Biochemist: The target is N-(5'-phosphoribosyl)anthranilate isomerase from Chloroflexota.

Target sequence: MKIKICGITNIEDAQLAVALGATHIGLNFYPKSPRYITKQKALDITGSIRQLATPPIIVGIFVNKSEKSIRTTIKDIGLDLAQLHGDEPHTLIKNLGKLAYKAYRLGKDNIPSPIPKLCLVDAYVKGKYGGGGTTTDWEKAALIAKKTHVFLAGGLTPENISEAIKHVQPWGVDVASGVESEPGIKDPNKIQRFVENTINSIQHYTVNDNV

Starting minibinder: MEEPKYRKRVTFTNLETGEESIFEAVDGKFYFNGKEVSDKEFKKLVKELAKKAGVELVVVAPYSKGDTAVFGIRFSNPELLLKKYRVKTEIEEV

Predicted structure:
């Protein structure tokens, strides 16, 4: 199971997330986000974790940036992937290829056909008015997760992650605020509980994670 | 104002001998088989377990600050570990 801790804003939290079992960390470059970090702060973070024996996959979060800006930021910081979280056109996603994946909000966004090989699915949409019609958001996410690699996101917490995994069976899970003490600051106990409850829910994970 | 406190316990039981190695974190402190240990000794004890199990240790990361103590342990080949050890993990509110 892939475990992404998103919204990392400082070195201590990055190192803690990796130590506790994160396979991916997210760095947010959207200035309106409470988890926004500058390029210099991102360099400080990547410099601190690059030297680990098993460094994480480093994902940059972008909202409506040009292809050139995204490629420059990947190169300058040493990101492994870009997560596109805005209204990015299909041509941008296609041009970036394996460097990027798109986030889709269930109930608002349509996942394209052919289905992408990797995407993030935000299954908890606040103000979505109860998940919409006859299908819960996790039921919709589960159908997508059967067809491709999905990061399940949206309101995940140490308390609900076991149930979310049971319903969705995702390739990976993504959490930001659910493991924070305040916006942009991670809580060590919440990260530990989130990761442990994730691992226990799959009983037999195949990556280099063990309790 | 009072935040929950947690104890993490990981028990490694040798399947051949029944011997237990118990790693704990609670109240900002680390324990091995009930005895308080430093973070340095905690790391050393996990490395010794990995060597006995014939597996490569990828991560051992005790962390403490104030009343908070947490840790992570990862092996490269957990399937090999499980041939020799039963592993039980518990996190409980205290």
């Amino acid at each position: 199971m892939k475990i992404k801790i998103c919204g990392i804003t400082n070195i201590e939290d990055a190192q803690l997330a990796v130590a506790l079992g994160a396979t991916h960390i997210g760095l947010n470059f959207y200035p309106k986000s409470p988890r926004y970090i500058t390029k210099q702060k991102a360099l400080d973070i990547t410099g601190s974790i690059r030297q680990l024996a098993t460094p994480p996959i480093i994902v940059g979060i972008f909202v409506n940036k040009s292809e050139k800006s995204i490629r420059t930021t990947i190169k300058d910081i040493g990101l492994d992937l870009a997560q596109l979280h805005g209204d990015e056109p299909h041509t941008l996603i296609k041009n970036l290829g394996k460097l990027a994946y798109k986030a889709y909000r269930l109930g608002k966004d349509n996942i394209p056909s052919p289905i992408p090989k990797l995407c993030l699915v935000d299954a908890y949409v606040k103000g979505k008015y109860g998940g919409g019609g006859t299908t819960t958001d996790w039921e919709k996410a589960a159908l997508i997760a059967k067809k491709t690699h999905v990061f399940l996101a949206g309101g995940l917490t140490p308390e609900n992650i076991s149930e979310a995994i049971k319903h969705v069976q995702p390739w990976g899970v993504d959490v930001a605020s659910g493991v924070e003490s305040e916006p942009g600051i991670k809580d060590p106990n919440k990260i530990q509980r989130f990761v442990e409850n994730t691992i226990n829910s799959i009983q037999h994970y195949t990556v280099n994670d063990n309790v | 104002m009072e935040e929950p406190k947690y104890r993490k316990r990981v028990t490694f039981t040798n399947l051949e001998t029944g011997e237990e190695s118990i790693f704990e974190a609670v109240d900002g402190k680390f324990y091995f088989n009930g005895k308080e240990v430093s973070d340095k000794e905690f790391k050393k004890l996990v490395k010794e377990l990995a060597k006995k199990a014939g597996v490569e240790l990828v991560v051992v990361a005790p962390y403490s600050k104030g009343d908070t103590a947490v840790f992570g342990i990862r092996f490269s080949n957990p399937e090999l570990l499980l041939k020799k050890y039963r592993v039980k993990t518990e996190i409980e509110e205290v």

Structural biologist: The structures and binding effects we discuss are all computed predictions, not experimental findings.

Biochemist: The first mutation is F75H. In strand 5 of the binder, Phe75 only grazes the target's Asn208. What happens?

Structural biologist: The design ranks worse, so the starting sequence remains our template. No reliable binding pose emerges, and losing so faint a contact doesn't explain the drop.

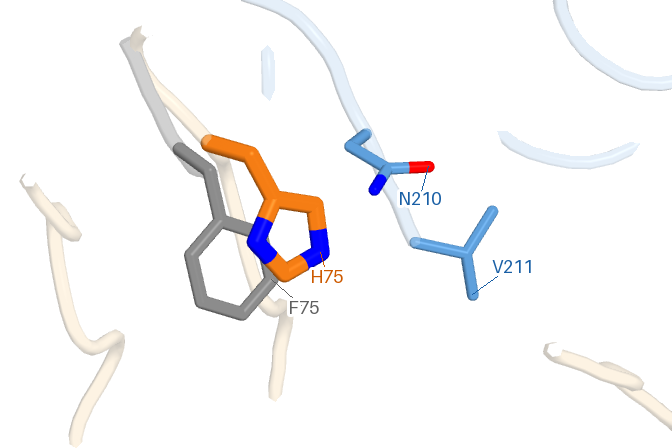
F75H laid onto the template's pose near target Asn210 and Val211, with the old side chain gray, the new one orange and target residues blue. Dashes in these pictures mark polar contacts in a single prediction; a bond that most other predictions lack is treated as absent in the text.

Biochemist: What about V70R? Val70, also in strand 5, rests against target Leu20, Pro188, Asn189 and Gln192.

Structural biologist: The predicted effect is strongly negative, and the binder cannot be placed with confidence. This partly nonpolar patch probably suits a compact valine but cannot accommodate a long, charged arginine.

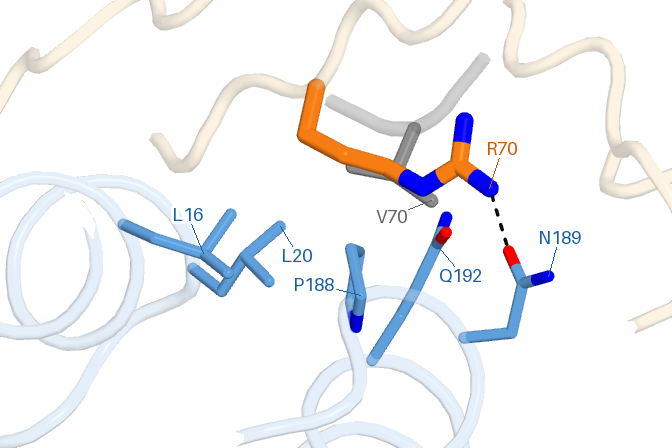
V70R with target Leu16, Leu20, Pro188, Asn189 and Gln192.

Biochemist: In strand 4, the binder's Val58 touches target Thr54. How does V58E fare?

Structural biologist: It ranks about the same and isn't kept. The pose shifts, but glutamate still meets Thr54, perhaps with its charge left in solvent.

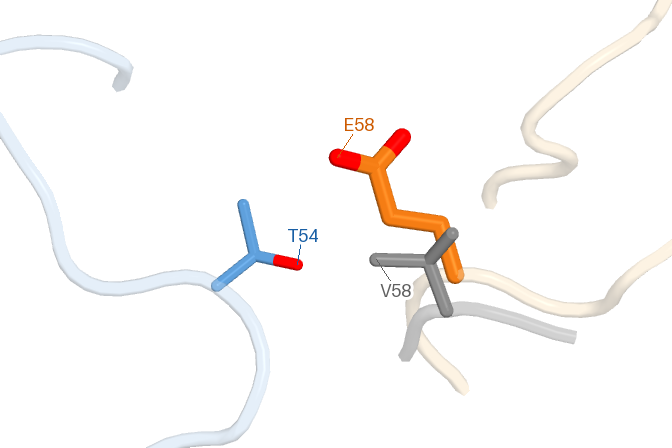
V58E beside target Thr54.

Biochemist: And F71M? The binder's Phe71, in strand 5, makes a backbone hydrogen bond to target Gln192.

Structural biologist: The predicted effect is neutral, so the template stands. Methionine preserves that bond, which needs no particular side chain, and is plausibly an adequate hydrophobic substitute.

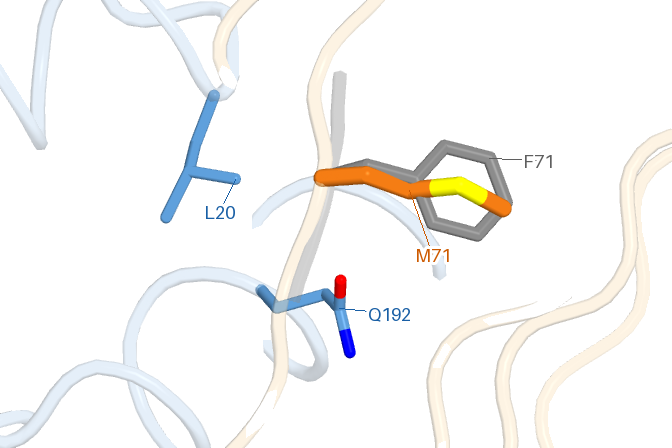
F71M with target Leu20 and Gln192.

Biochemist: Its neighbor Gly72 brushes target Ala19 and Leu20. What does G72L do?

Structural biologist: That design ranks worse, with an uncertain pose. The strand may lie too close to the target here to leave room for leucine.

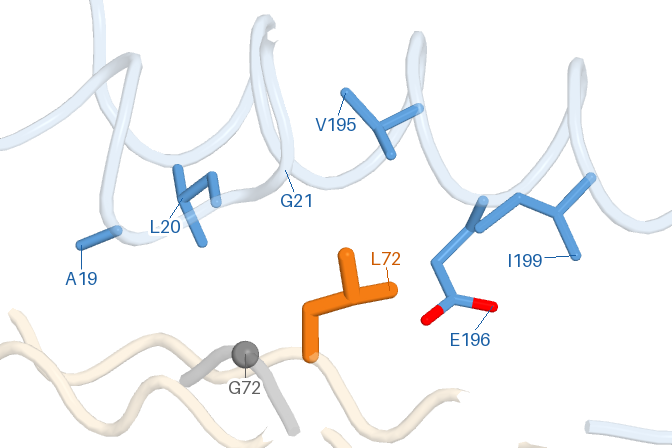
G72L among target Ala19, Leu20, Gly21, Val195, Glu196 and Ile199.

Biochemist: F12Y changes a residue in the binder's strand 1 that has no consistent target contact. Does it matter?

Structural biologist: The ranking is essentially unchanged, and phenylalanine stays. Tyrosine's added hydroxyl finds no lasting partner on the target.

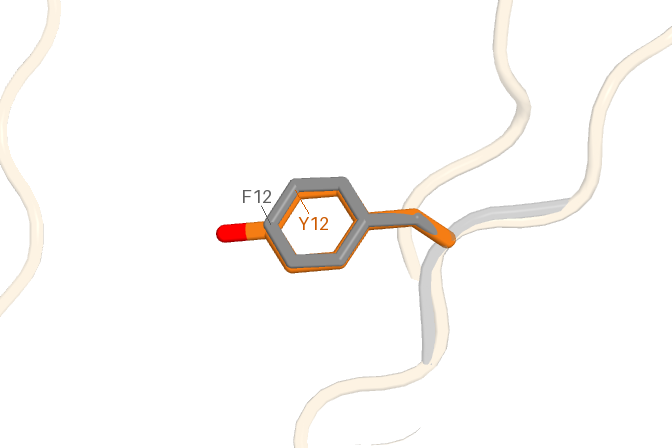
F12Y, with the old binder laid onto the new pose and no target residue close enough to draw.

Biochemist: Lys65, in the binder's strand 4, has only marginal contact with target Glu12. How about K65F?

Structural biologist: The predicted effect is negative, and no dependable pose results. Losing a positive charge near the glutamate could contribute, though the contact is thin evidence.

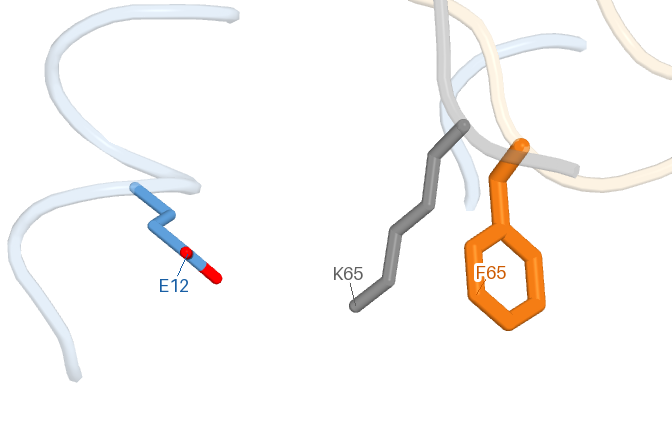
K65F near target Glu12.

Biochemist: L81R is in the binder's second helix, where leucine makes no steady contact with the target. What follows?

Structural biologist: It ranks level with the template and isn't adopted. The pose moves, and arginine skims Asn210 and Val211 at the target's C terminus, probably too lightly to help.

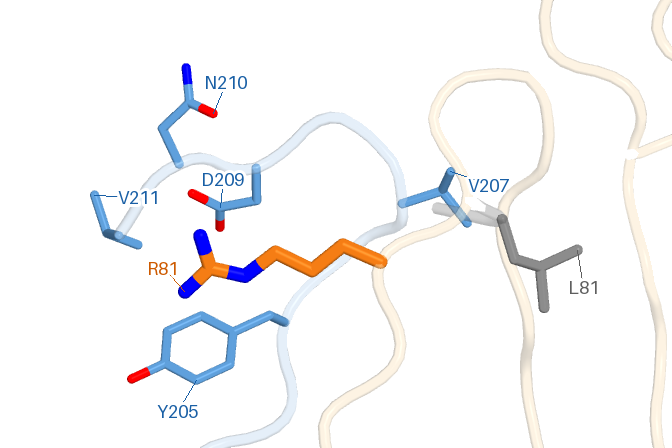
L81R, with the old binder laid onto the new pose, near target Tyr205, Val207, Asp209, Asn210 and Val211.

Biochemist: The binder's Lys8, in strand 1, lies against target Gln192 and forms a salt bridge with Glu196. What about K8S?

Structural biologist: It ranks far worse, without a trustworthy pose. Serine is short and uncharged, so it likely gives up both interactions.

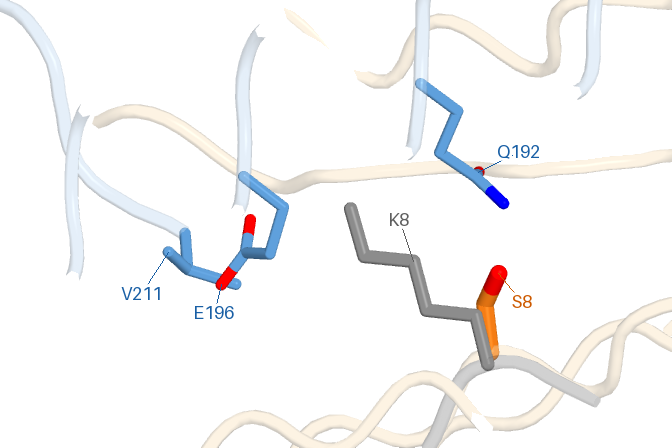
K8S laid onto the template's pose, with target Gln192, Glu196 and Val211.

Biochemist: Back at the binder's Phe71, with its backbone bond to target Gln192, how does F71R do?

Structural biologist: The predicted effect is strongly negative, and the placement becomes unreliable. Since methionine is tolerated, I suspect this position needs a hydrophobic side chain, perhaps to support the binder's own fold.

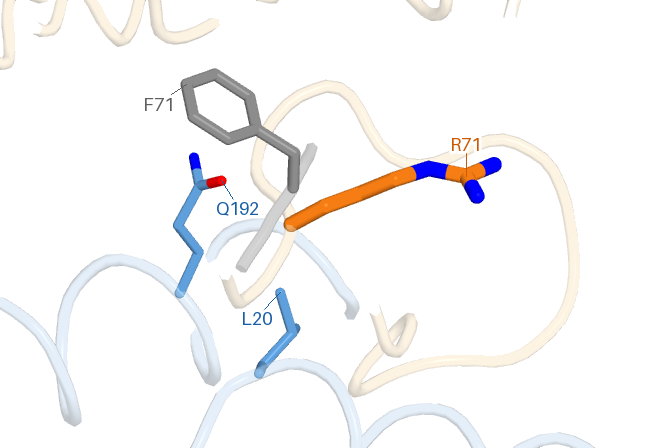
F71R laid onto the template's pose, with target Leu20 and Gln192.

Biochemist: K8G replaces the lysine that reaches target Gln192 and Glu196. What is the result?

Structural biologist: This design ranks far worse, and its pose is unresolved. Glycine may loosen the strand, but the similar result with serine points to the loss of lysine's reach and charge.

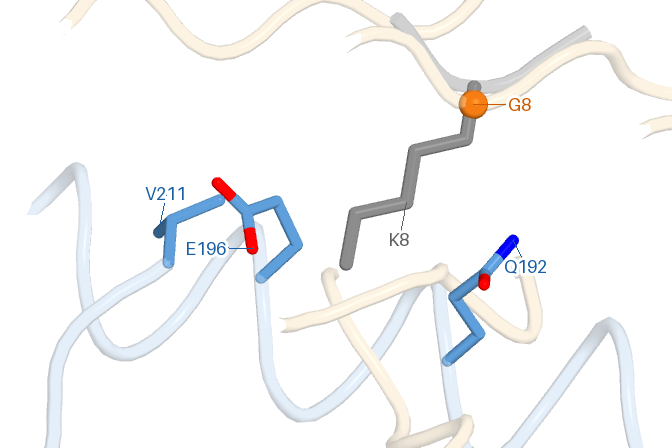
K8G laid onto the template's pose, with target Gln192, Glu196 and Val211.

Biochemist: And K65Y, at the lysine that just reaches target Glu12?

Structural biologist: It ranks worse, with no clear pose. Both aromatic replacements fare poorly, suggesting that a flexible, charged side chain suits this spot better than a ring.

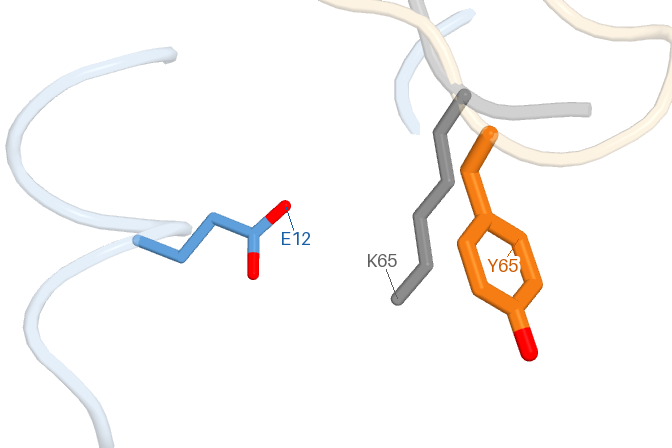
K65Y near target Glu12.

Biochemist: The binder's Val59, in strand 4, sits against target Ala19. What does V59I do?

Structural biologist: The predicted effect is positive, and this becomes the template. Ile59 contacts target Gln15, Val18, Ala19 and Leu52, so its extra carbon seems to fill out a largely hydrophobic patch.

Elsewhere, binder Glu56 now meets target Ala53, binder Val58 meets target Leu52, and binder Ile73 forms a backbone-to-backbone hydrogen bond with target Ala19. The bond from binder Phe71 to target Gln192 is lost. The benefit may come partly from this wider adjustment.

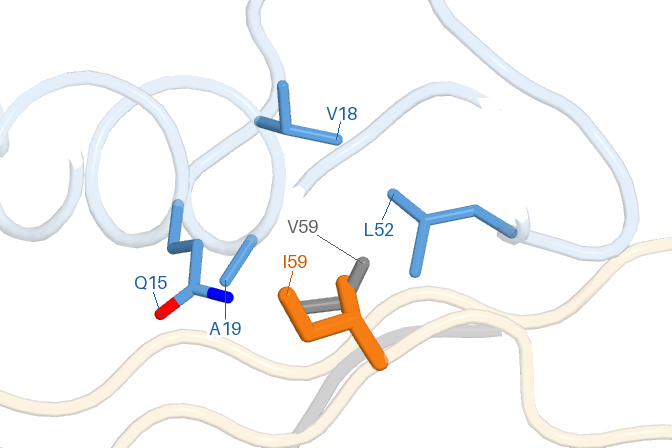
V59I, with the old binder laid onto the new pose, against target Gln15, Val18, Ala19 and Leu52.

Biochemist: In this template, Arg74 on strand 5 hydrogen-bonds to the backbone of target Val18 and Ala22 and leans on Ala19 and Gly21. How does R74K compare?

Structural biologist: It ranks better and is carried forward with V59I. Lysine switches partners, hydrogen-bonding to target Thr54, including its backbone. Its shorter side chain and compact charged tip may fit that loop better than arginine fits its former site.

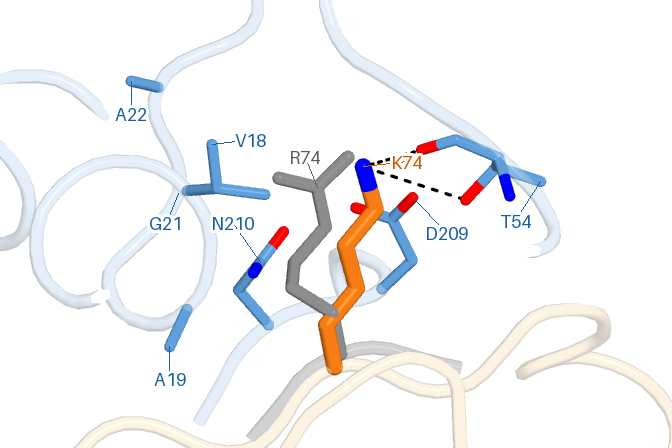
R74K with target Val18, Ala19, Gly21, Ala22 and Thr54.

Biochemist: Pro62, in the binder's strand 4, has no stable target contact. What happens with P62L?

Structural biologist: The predicted effect is positive, so the mutation joins the template. Leucine makes no steady contact either, and binder Tyr63 stops packing against target Glu12, so contacts don't explain the gain. Replacing proline restores a backbone NH and might make the strand more regular.

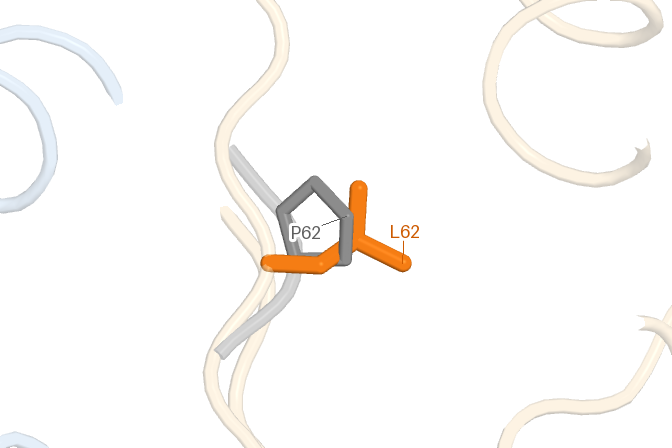
P62L, with no target residue close enough to draw.

Biochemist: What about I59W, where isoleucine touches target Gln15, Val18, Ala19 and Leu52?

Structural biologist: The design ranks far worse, so isoleucine stays. Tryptophan retains only Ala19, and the pose shifts. Binder Glu56 and Val58 lose target Ala53 and Leu52, respectively. Binder Ala61 trades target Leu16 for Ala19, while binder Tyr63 regains packing and a hydrogen bond with target Glu12. The patch appears to have room for one carbon more than valine, but not for an indole ring.

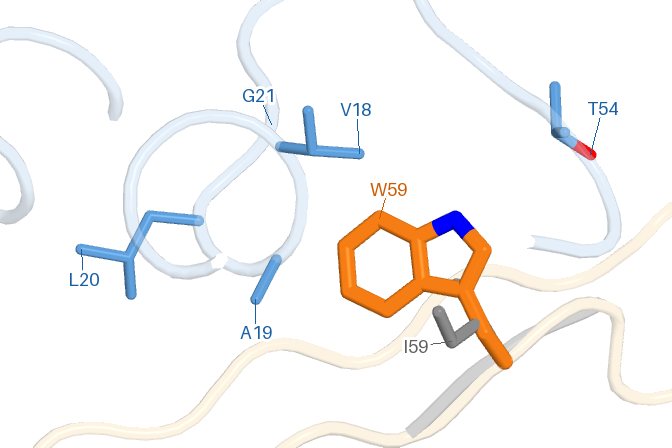
I59W, with the old binder laid onto the new pose, near target Val18, Ala19, Leu20, Gly21 and Thr54.

Biochemist: Ser76, in a binder loop, lightly touches target Ala53 and Thr54. How does S76N rank?

Structural biologist: About the same, so serine is retained. Asparagine hydrogen-bonds to Thr54 and the pose shifts. That bond may merely replace one with water.

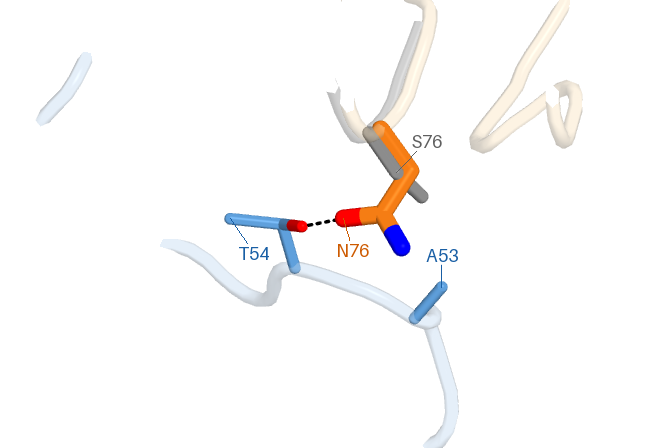
S76N beside target Ala53 and Thr54.

Biochemist: The binder's Val58 now rests on target Leu52. What does V58L do?

Structural biologist: Its predicted effect is strongly negative. Leucine touches target Leu52, Ala53 and Thr54, but binder Glu56 loses target Ala53, and binder Lys74 loses its bond to the target's Thr54 backbone. The larger side chain seems to gain contacts at its neighbors' expense. Glutamate is tolerated here in the starting template, but that design has neither interaction to lose.

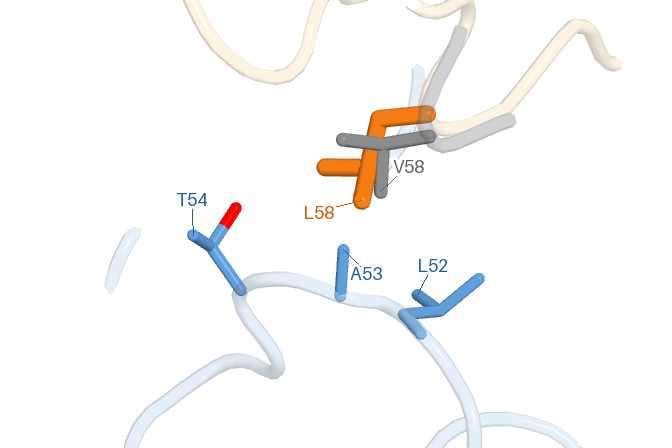
V58L with target Leu52, Ala53 and Thr54.

Biochemist: Which design is best overall?

Structural biologist: The one carrying V59I+R74K+P62L. It ranks far better than the start, and its interface is predicted with confidence.

Final sequence: MEEPKYRKRVTFTNLETGEESIFEAVDGKFYFNGKEVSDKEFKKLVKELAKKAGVELVIVALYSKGDTAVFGIKFSNPELLLKKYRVKTEIEEV

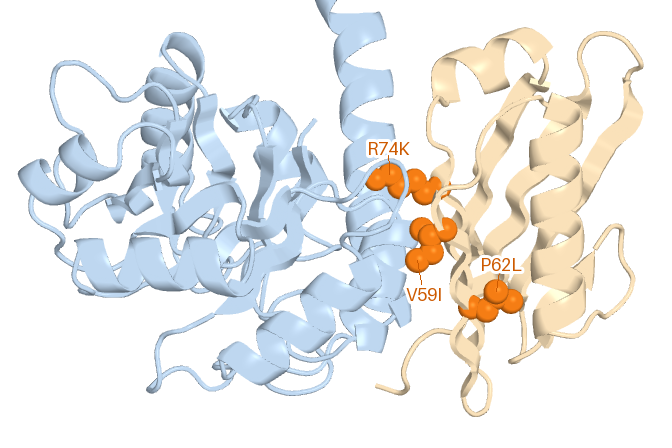
The final complex, with the target pale blue, the binder pale orange and the side chains changed by V59I+R74K+P62L as orange spheres.

Biochemist: So what does this target want from a binder?

Structural biologist: The predictions favor strands that lay modestly sized hydrophobic side chains against its helices. Binder Ile59 covers target Gln15, Val18, Ala19 and Leu52, while binder Val70 covers target Leu20, Pro188, Asn189 and Gln192. Binder Ala61 and Tyr63 add contacts with target Leu16 and Pro188.

Near target Gln192 and Glu196, they favor a long, positive side chain at binder position 8, although Lys8 keeps only its Gln192 contact in the final model. Binder Tyr6 meets target Asn189 and Arg193, and binder Thr89 and Ile91 meet target Glu196, but no mutation tests those positions.

Along the target's Leu52 to Thr54 loop, the favored arrangement has a small binder Val58, with Glu56 packing alongside and Lys74 bonding to the loop's backbone. Binder Ile73 adds a backbone bond to target Ala19. Within the binder, the predictions also prefer leucine to proline at 62 and a hydrophobic residue at 71.

The binder changes to avoid are arginine at 70 or 71, tryptophan at 59, leucine at 58 or 72, tiny residues at 8, aromatics at 65 and histidine at 75. Close fit appears to count for more than added bulk.